Q: How does a helical binder grip a surface where long, charged side chains, which favor water, stand among alanines, prolines and a leucine? That is the problem at this site on a bacterial DUF5615 domain-containing protein.

The target is: MNFVADESCARPVIQALREAGHDVVAIAEIAKGATDDQVLERALKEKRVLITEDRDFGELIYARGRSSAGVILVRFPSRARRAKSATVIQAVSKLGSRLGDAFTVVEPGRLRISSRP

The starting minibinder is: SYESLKKELREIAREFKKLLREYSNKGDLKKYLNVLGMFFFILEDYVEKMLKEGDVEKVREFVKEIIEELEDMFKEFIEDLKKRQ

Co-folded model of the target and the binder:
């Protein structure tokens, strides 16, 4: 699948997705300092699922009613880096293309999915 | 490699055990079980990969160690919940 990771996304998550064969564009590598709006615009234009740990993206999308190609909000304790990346990989494998039409919150012990058919 | 997968899973399990202890300390059985279930989905993926890379007996012995540790933790949690009642 095709992803874009904002600067808040932990590097182990990016690495794990790439090792699983996914195409991940990391904003930290190609467009440092990009605004949240610029990241969202790129994700939508390139049809990439956005992966972020920044709760402000959720508020930005809901408050502005913006379209997206899918969002994964990762809410794990920072100390649980290995558990975080393993959980994201499992969620991506399980949900597949459904991620493109959803806002998915990944938490310890829980996947919350909000979709708009 | 088998040794790389084994090291990764051990580290993942260590972090999940810390999460489980947090919910155990809070007495939150529902959250504890949800986190445990999430770990078992990850474990399934690792076992499948490890069986491709190593022999069945080595995989069985390693997984057995993880399962026994989780059982011990769960038993302690249940006993603590009973004492709180």
């Amino acid at each position: 699948m095709n992803f874009v990771a904002d600067e808040s996304c932990a590097r182990p998550v990016i690495q794990a997705l790439r090792e699983a064969g996914h195409d991940v564009v990391a904003i930290a590598e190609i467009a440092k300092g990009a605004t949240d709006d610029q990241v969202l615009e790129r994700a939508l234009k390139e049809k990439r699922v956005l992966i972020t740990e920044d709760r402000d993206f959720g508020e930005l999308i809901y408050a502005r009613g913006r379209s997206s190609a899918g969002v994964i909000l990762v809410r794990f304790p920072s100390r649980a880096r290995r558990a975080k990346s393993a959980t994201v990989i499992q969620a991506v494998s399980k949900l597949g293309s459904r991620l493109g039409d959803a806002f998915t919150v990944v938490e310890p012990g829980r996947l919350r999915i909000s979709s708009r058919p | 490699s088998y040794e790389s997968l084994k090291k990764e899973l051990r580290e993942i399990a260590r972090e999940f055990k810390k999460l489980l202890r947090e919910y155990s300390n809070k007495g939150d059985l529902k959250k504890y079980l949800n986190v445990l279930g999430m770990f078992f989905f990850i474990l399934e993926d690792y076992v499948e990969k490890m069986l491709k890379e190593g022999d069945v007996e080595k995989v069985r012995e390693f997984v057995k160690e993880i399962i026994e540790e989780l059982e011990d933790m769960f038993k302690e949690f249940i006993e603590d919940l009973k004492k709180r009642q």

A: Burying such a surface means accommodating both its shape and its charges. All structures and binding effects here are computed, not measured, and may be mistaken.

Q: Does K31E, in the binder's second helix, make it bind more tightly or more loosely than the start?

A: The start has no reliable placement, so K31's contacts are unknown. The mutant is predicted to bind more tightly. E31 forms a salt bridge with target R110, suggesting that attraction replaces repulsion. This becomes the parent, the best design so far, on which further replacements are made.

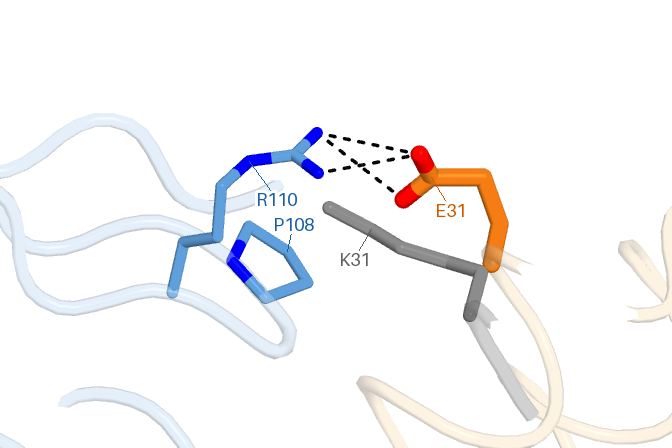
K31E is shown near target P108 and R110, with the old side chain gray, the new one orange and target residues blue. Here and below, any dashes link polar atoms that lie close in one sampled model; the text goes by what most predictions agree on, which may be fewer bonds.

Q: Binder N34, in the same helix, rests against target G109. Is binding better after N34E, or not?

A: It is predicted to be worse, with no dependable pose. Glutamate may be too long or too charged to lie against this loop. The parent stays.

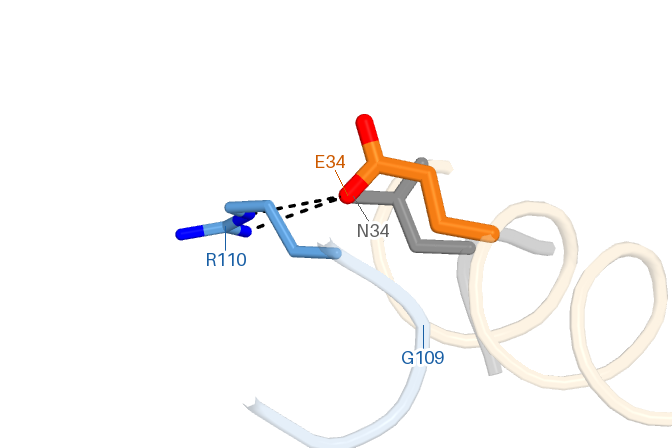
N34E is shown beside target G109 and R110.

Q: Binder M38, a turn along, contacts target F76, T87 and the stretch from E107 to L111. Does M38Y tighten or loosen the modelled complex?

A: It loosens it greatly, and the placement becomes uncertain. A rigid aromatic ring probably cannot follow the contour that flexible methionine does.

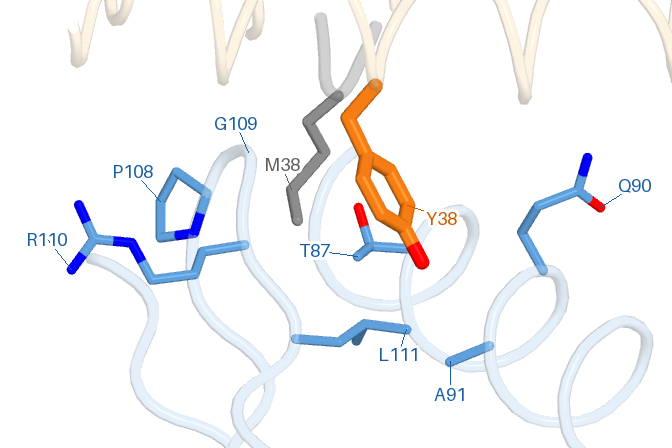
M38Y is shown with target T87, Q90, A91 and P108 through L111.

Q: In the binder's first helix, L19 grazes target P77 and A80. Does the L19Y mutant bind more tightly or more loosely than the parent?

A: Far more loosely, by prediction. No clear pose emerges, but leucine's light contact may leave too little room for tyrosine.

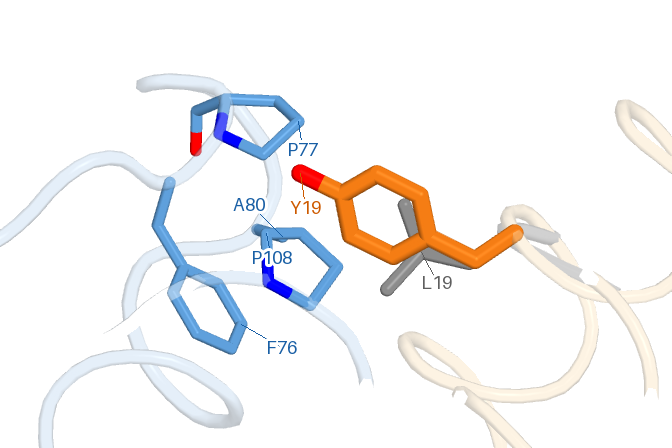
L19Y is laid onto the parent's pose near target F76, P77, A80 and P108.

Q: Binder E44, in the second helix, makes a salt bridge with target K94. Is binding better after E44D?

A: Not better; predicted binding is about the same, so the parent keeps E44. The shorter aspartate makes no lasting target contact. Binder M38 also loses target E107 and P108, and binder F41 loses its backbone hydrogen bond to target Q90. These contacts, like the bridge, appear dispensable here.

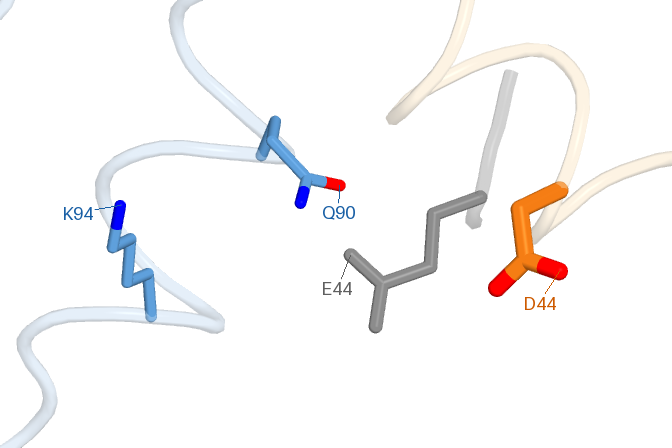
E44D is shown with target Q90 and K94.

Q: Binder E15, in the first helix, lies against target A80 and R82, pairs with R82's charge, and hydrogen-bonds to the backbone of R81, R82 and A83. Does E15A tighten or loosen the modelled complex?

A: It loosens it severely, leaving no trustworthy pose. Carboxylates suit the exposed backbone NH groups at the start of a helix, so alanine probably removes an anchor along with the salt bridge.

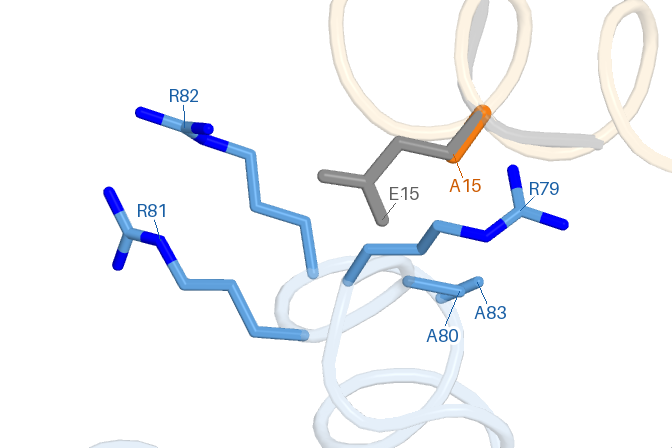
E15A is laid onto the parent's pose beside target R79 through A83.

Q: Does M38E, which puts an acid where methionine meets target F76 and the P108 loop, bind more tightly or more loosely?

A: Much more loosely in the prediction, with its contacts unresolved. Burying a charge is costly, and target E107 may also repel it.

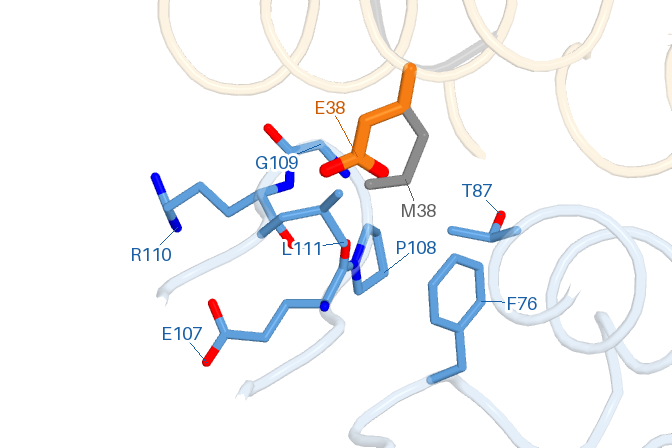
M38E is laid onto the parent's pose among target F76, T87 and E107 through L111.

Q: M38I keeps a nonpolar side chain at that same patch. Is binding better, or not?

A: Predicted binding is far worse, and the binder finds no definite position. Nonpolar character seems insufficient: isoleucine branches near the backbone and lacks methionine's reach.

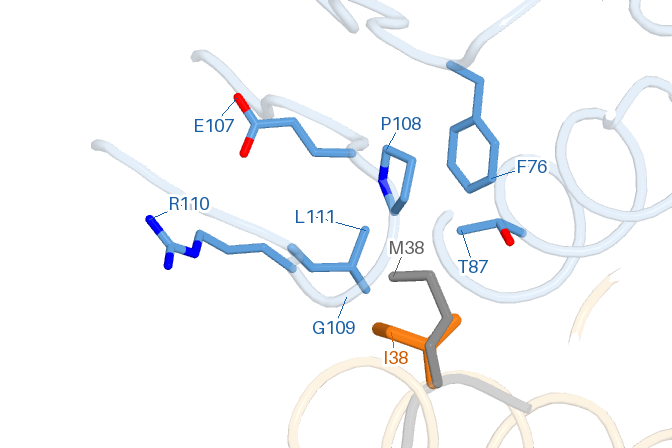
M38I is shown among target F76, T87 and E107 through L111.

Q: Binder E22, in the first helix, forms a salt bridge with target R79. Does E22R tighten or loosen the complex?

A: It loosens the modelled complex sharply, and no reliable arrangement remains. Reversing the charge likely sets one arginine against another.

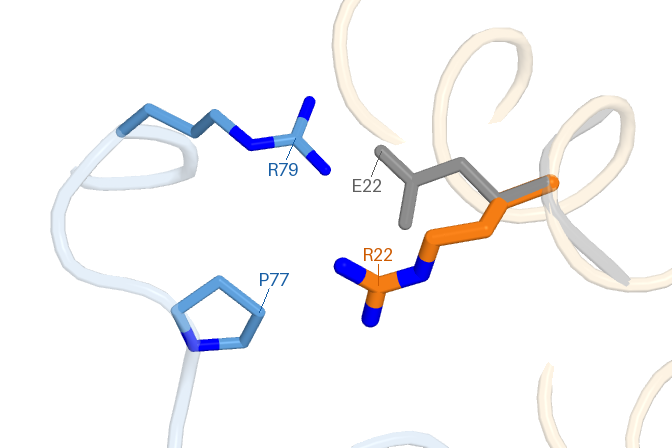
E22R is laid onto the parent's pose near target P77 and R79.

Q: With M38L, leucine replaces the methionine lying against target T87 and the P108 loop. Is binding tighter or looser?

A: Far looser, the prediction says, with no settled pose. Leucine is similar in volume, so its shorter, forked shape is the likely problem.

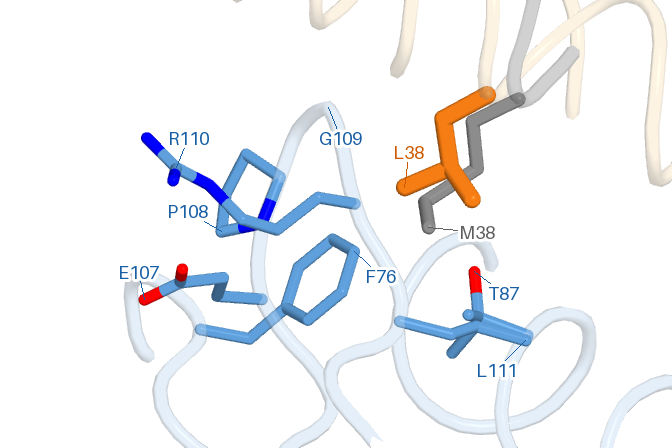
M38L is shown with target F76, T87 and E107 through L111.

Q: Is binding better after N34I, at the binder's contact with target G109?

A: No, it is predicted to be much worse, and the new contacts are uncertain. Since glutamate also fares poorly, a compact, neutral, polar side chain may fit best against this glycine.

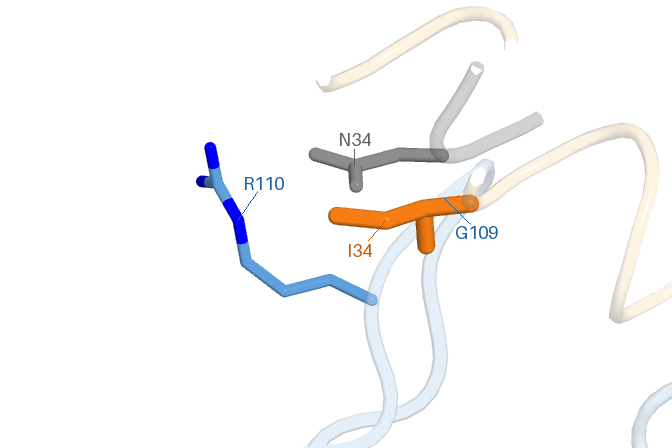
N34I is shown beside target G109 and R110.

Q: The neighboring binder residue, V35, sits against target P108. Does V35Y tighten or loosen the modelled complex?

A: It loosens it greatly, without a convincing pose. Aromatic rings can stack on proline, but this spot may only have space for something small.

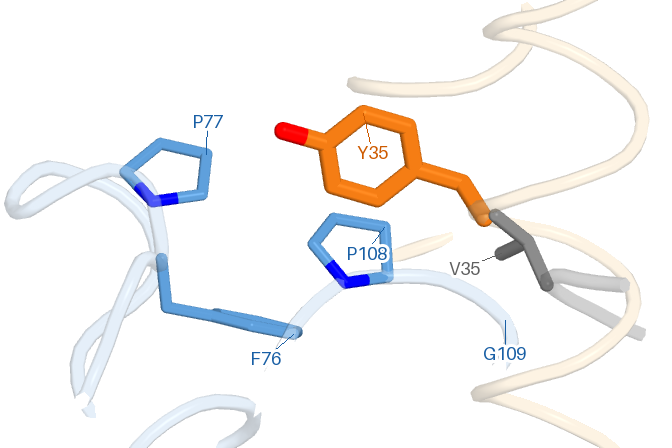
V35Y is shown near target F76, P77, P108 and G109.

Q: Binder D45, in the second helix, touches target Q90. Does the D45V mutant bind more tightly or more loosely?

A: More loosely, as computed, and its placement is unclear. Valine may suit this polar neighbor less well, and it removes negative charge from a binder facing a basic site.

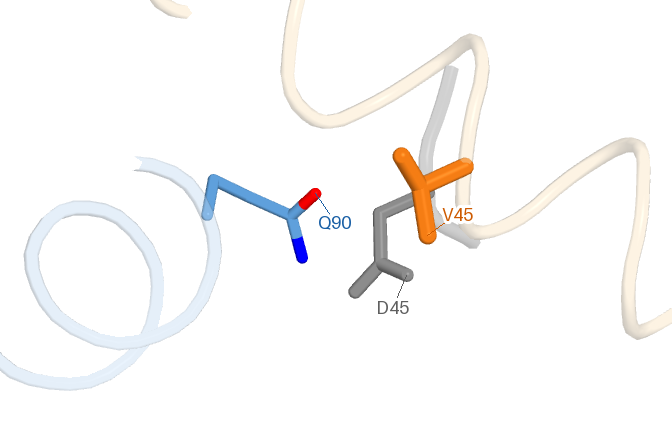
D45V is shown beside target Q90.

Q: L19F puts phenylalanine where leucine brushes target P77 and A80. Is binding better, or not?

A: Worse, by prediction, with no firm pose. The loss is smaller than with tyrosine, so the hydroxyl may add a penalty, but both results suggest that a ring fits poorly.

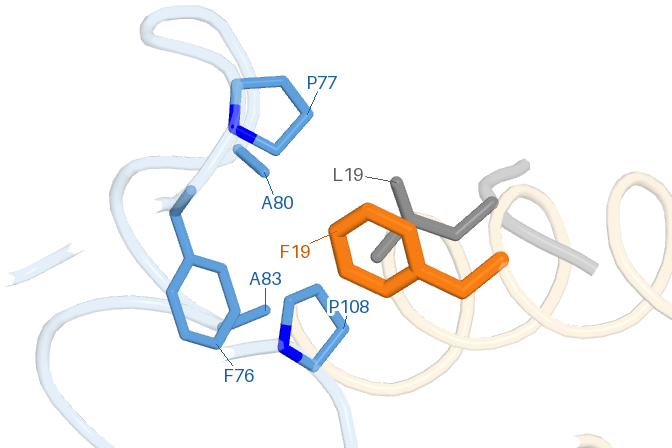
L19F is shown with target F76, P77, A80, A83 and P108.

Q: Binder I12, in the first helix, presses against target R82 and A86. Does I12L tighten or loosen the complex?

A: The modelled complex is far looser, and its geometry is uncertain. These side chains are isomers, so the position of the branch probably matters, either against the target or within the binder.

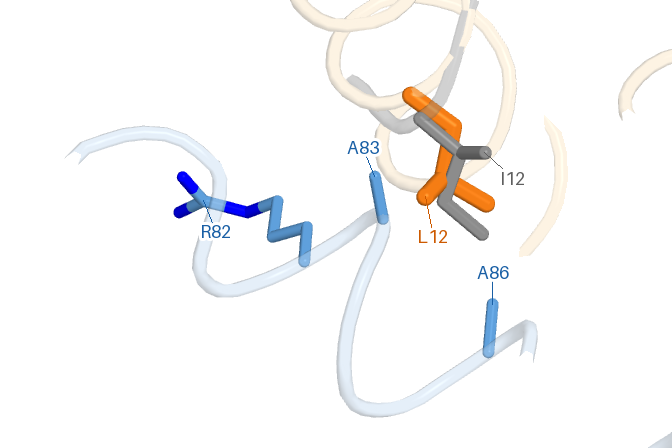
I12L is shown near target R82, A83 and A86.

Q: M38K offers another unbranched chain in methionine's place against target T87 and E107 through L111. Does it bind more tightly or more loosely?

A: Far more loosely in the model, with no assignable contacts. Lysine has the reach but would probably bury a positive charge near target R110. The parent still carries only K31E.

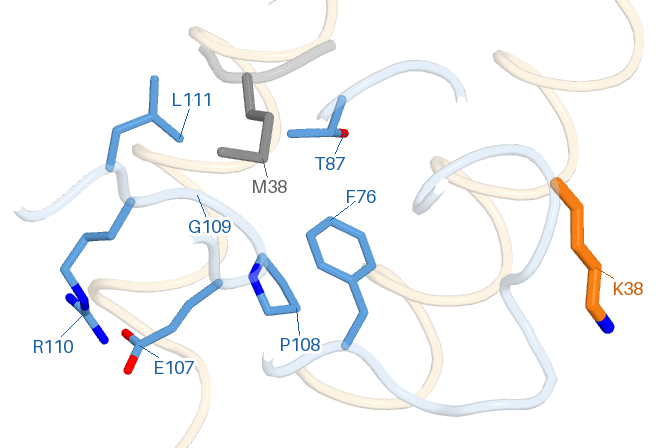
M38K is laid onto the parent's pose among target F76, T87 and E107 through L111.

Q: Binder I42, in the second helix, contacts target A86 and T87. Is binding better after I42V, or not?

A: Yes, it is predicted to be far better, and this mutant becomes the parent. V42 touches the same residues, while binder M38 loses contact with target E107. The contacts do not explain the gain; perhaps dropping a methyl group lets the helices seat more comfortably.

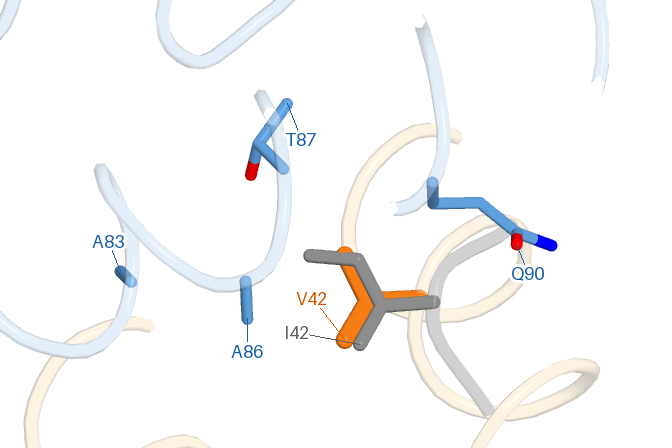
I42V is shown with target A83, A86, T87 and Q90.

Q: Which design is best overall?

A: K31E/I42V, which has a confidently modelled interface and is predicted to bind far better than the start.

Its sequence is: SYESLKKELREIAREFKKLLREYSNKGDLKEYLNVLGMFFFVLEDYVEKMLKEGDVEKVREFVKEIIEELEDMFKEFIEDLKKRQ

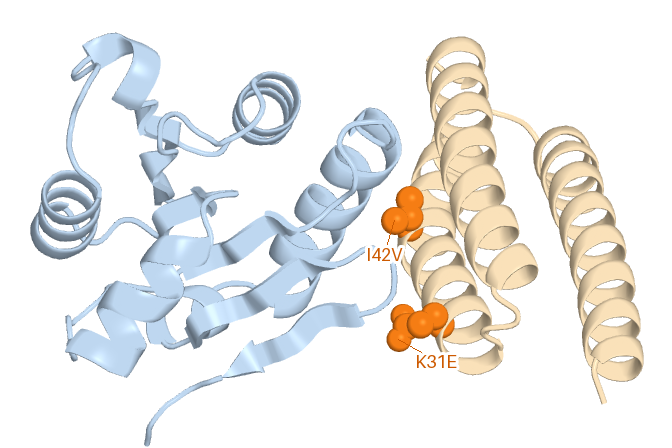
The whole complex shows the target in pale blue and the binder in pale orange, with the K31E/I42V side chains as orange spheres.

Q: What does this target want from a binder?

A: The predictions favor acidic side chains around a closely fitted nonpolar center. Binder E15 engages target R82 and the nearby backbone, binder E22 pairs with target R79, and binder E31 with target R110. The bridge from binder E44 to target K94 seems less important.

In the binder's center, they favor methionine at 38, being long, flexible and uncharged, along with isoleucine at 12, leucine at 19 and valines at 35 and 42. Compact, polar N34 and D45 are preferred to the alternatives tried. Binder E11 also pairs with target R82, binder F16 touches target A83, and binder F41 lies against target Q90, A91, K94 and L111, though no mutant tests them.

The predictions argue against positive charges facing the target's arginines, removing the carboxylate at binder position 15, placing aromatic rings at 19, 35 or 38, and introducing charge or branching at 38. Even among similar nonpolar side chains, exact shape appears to matter.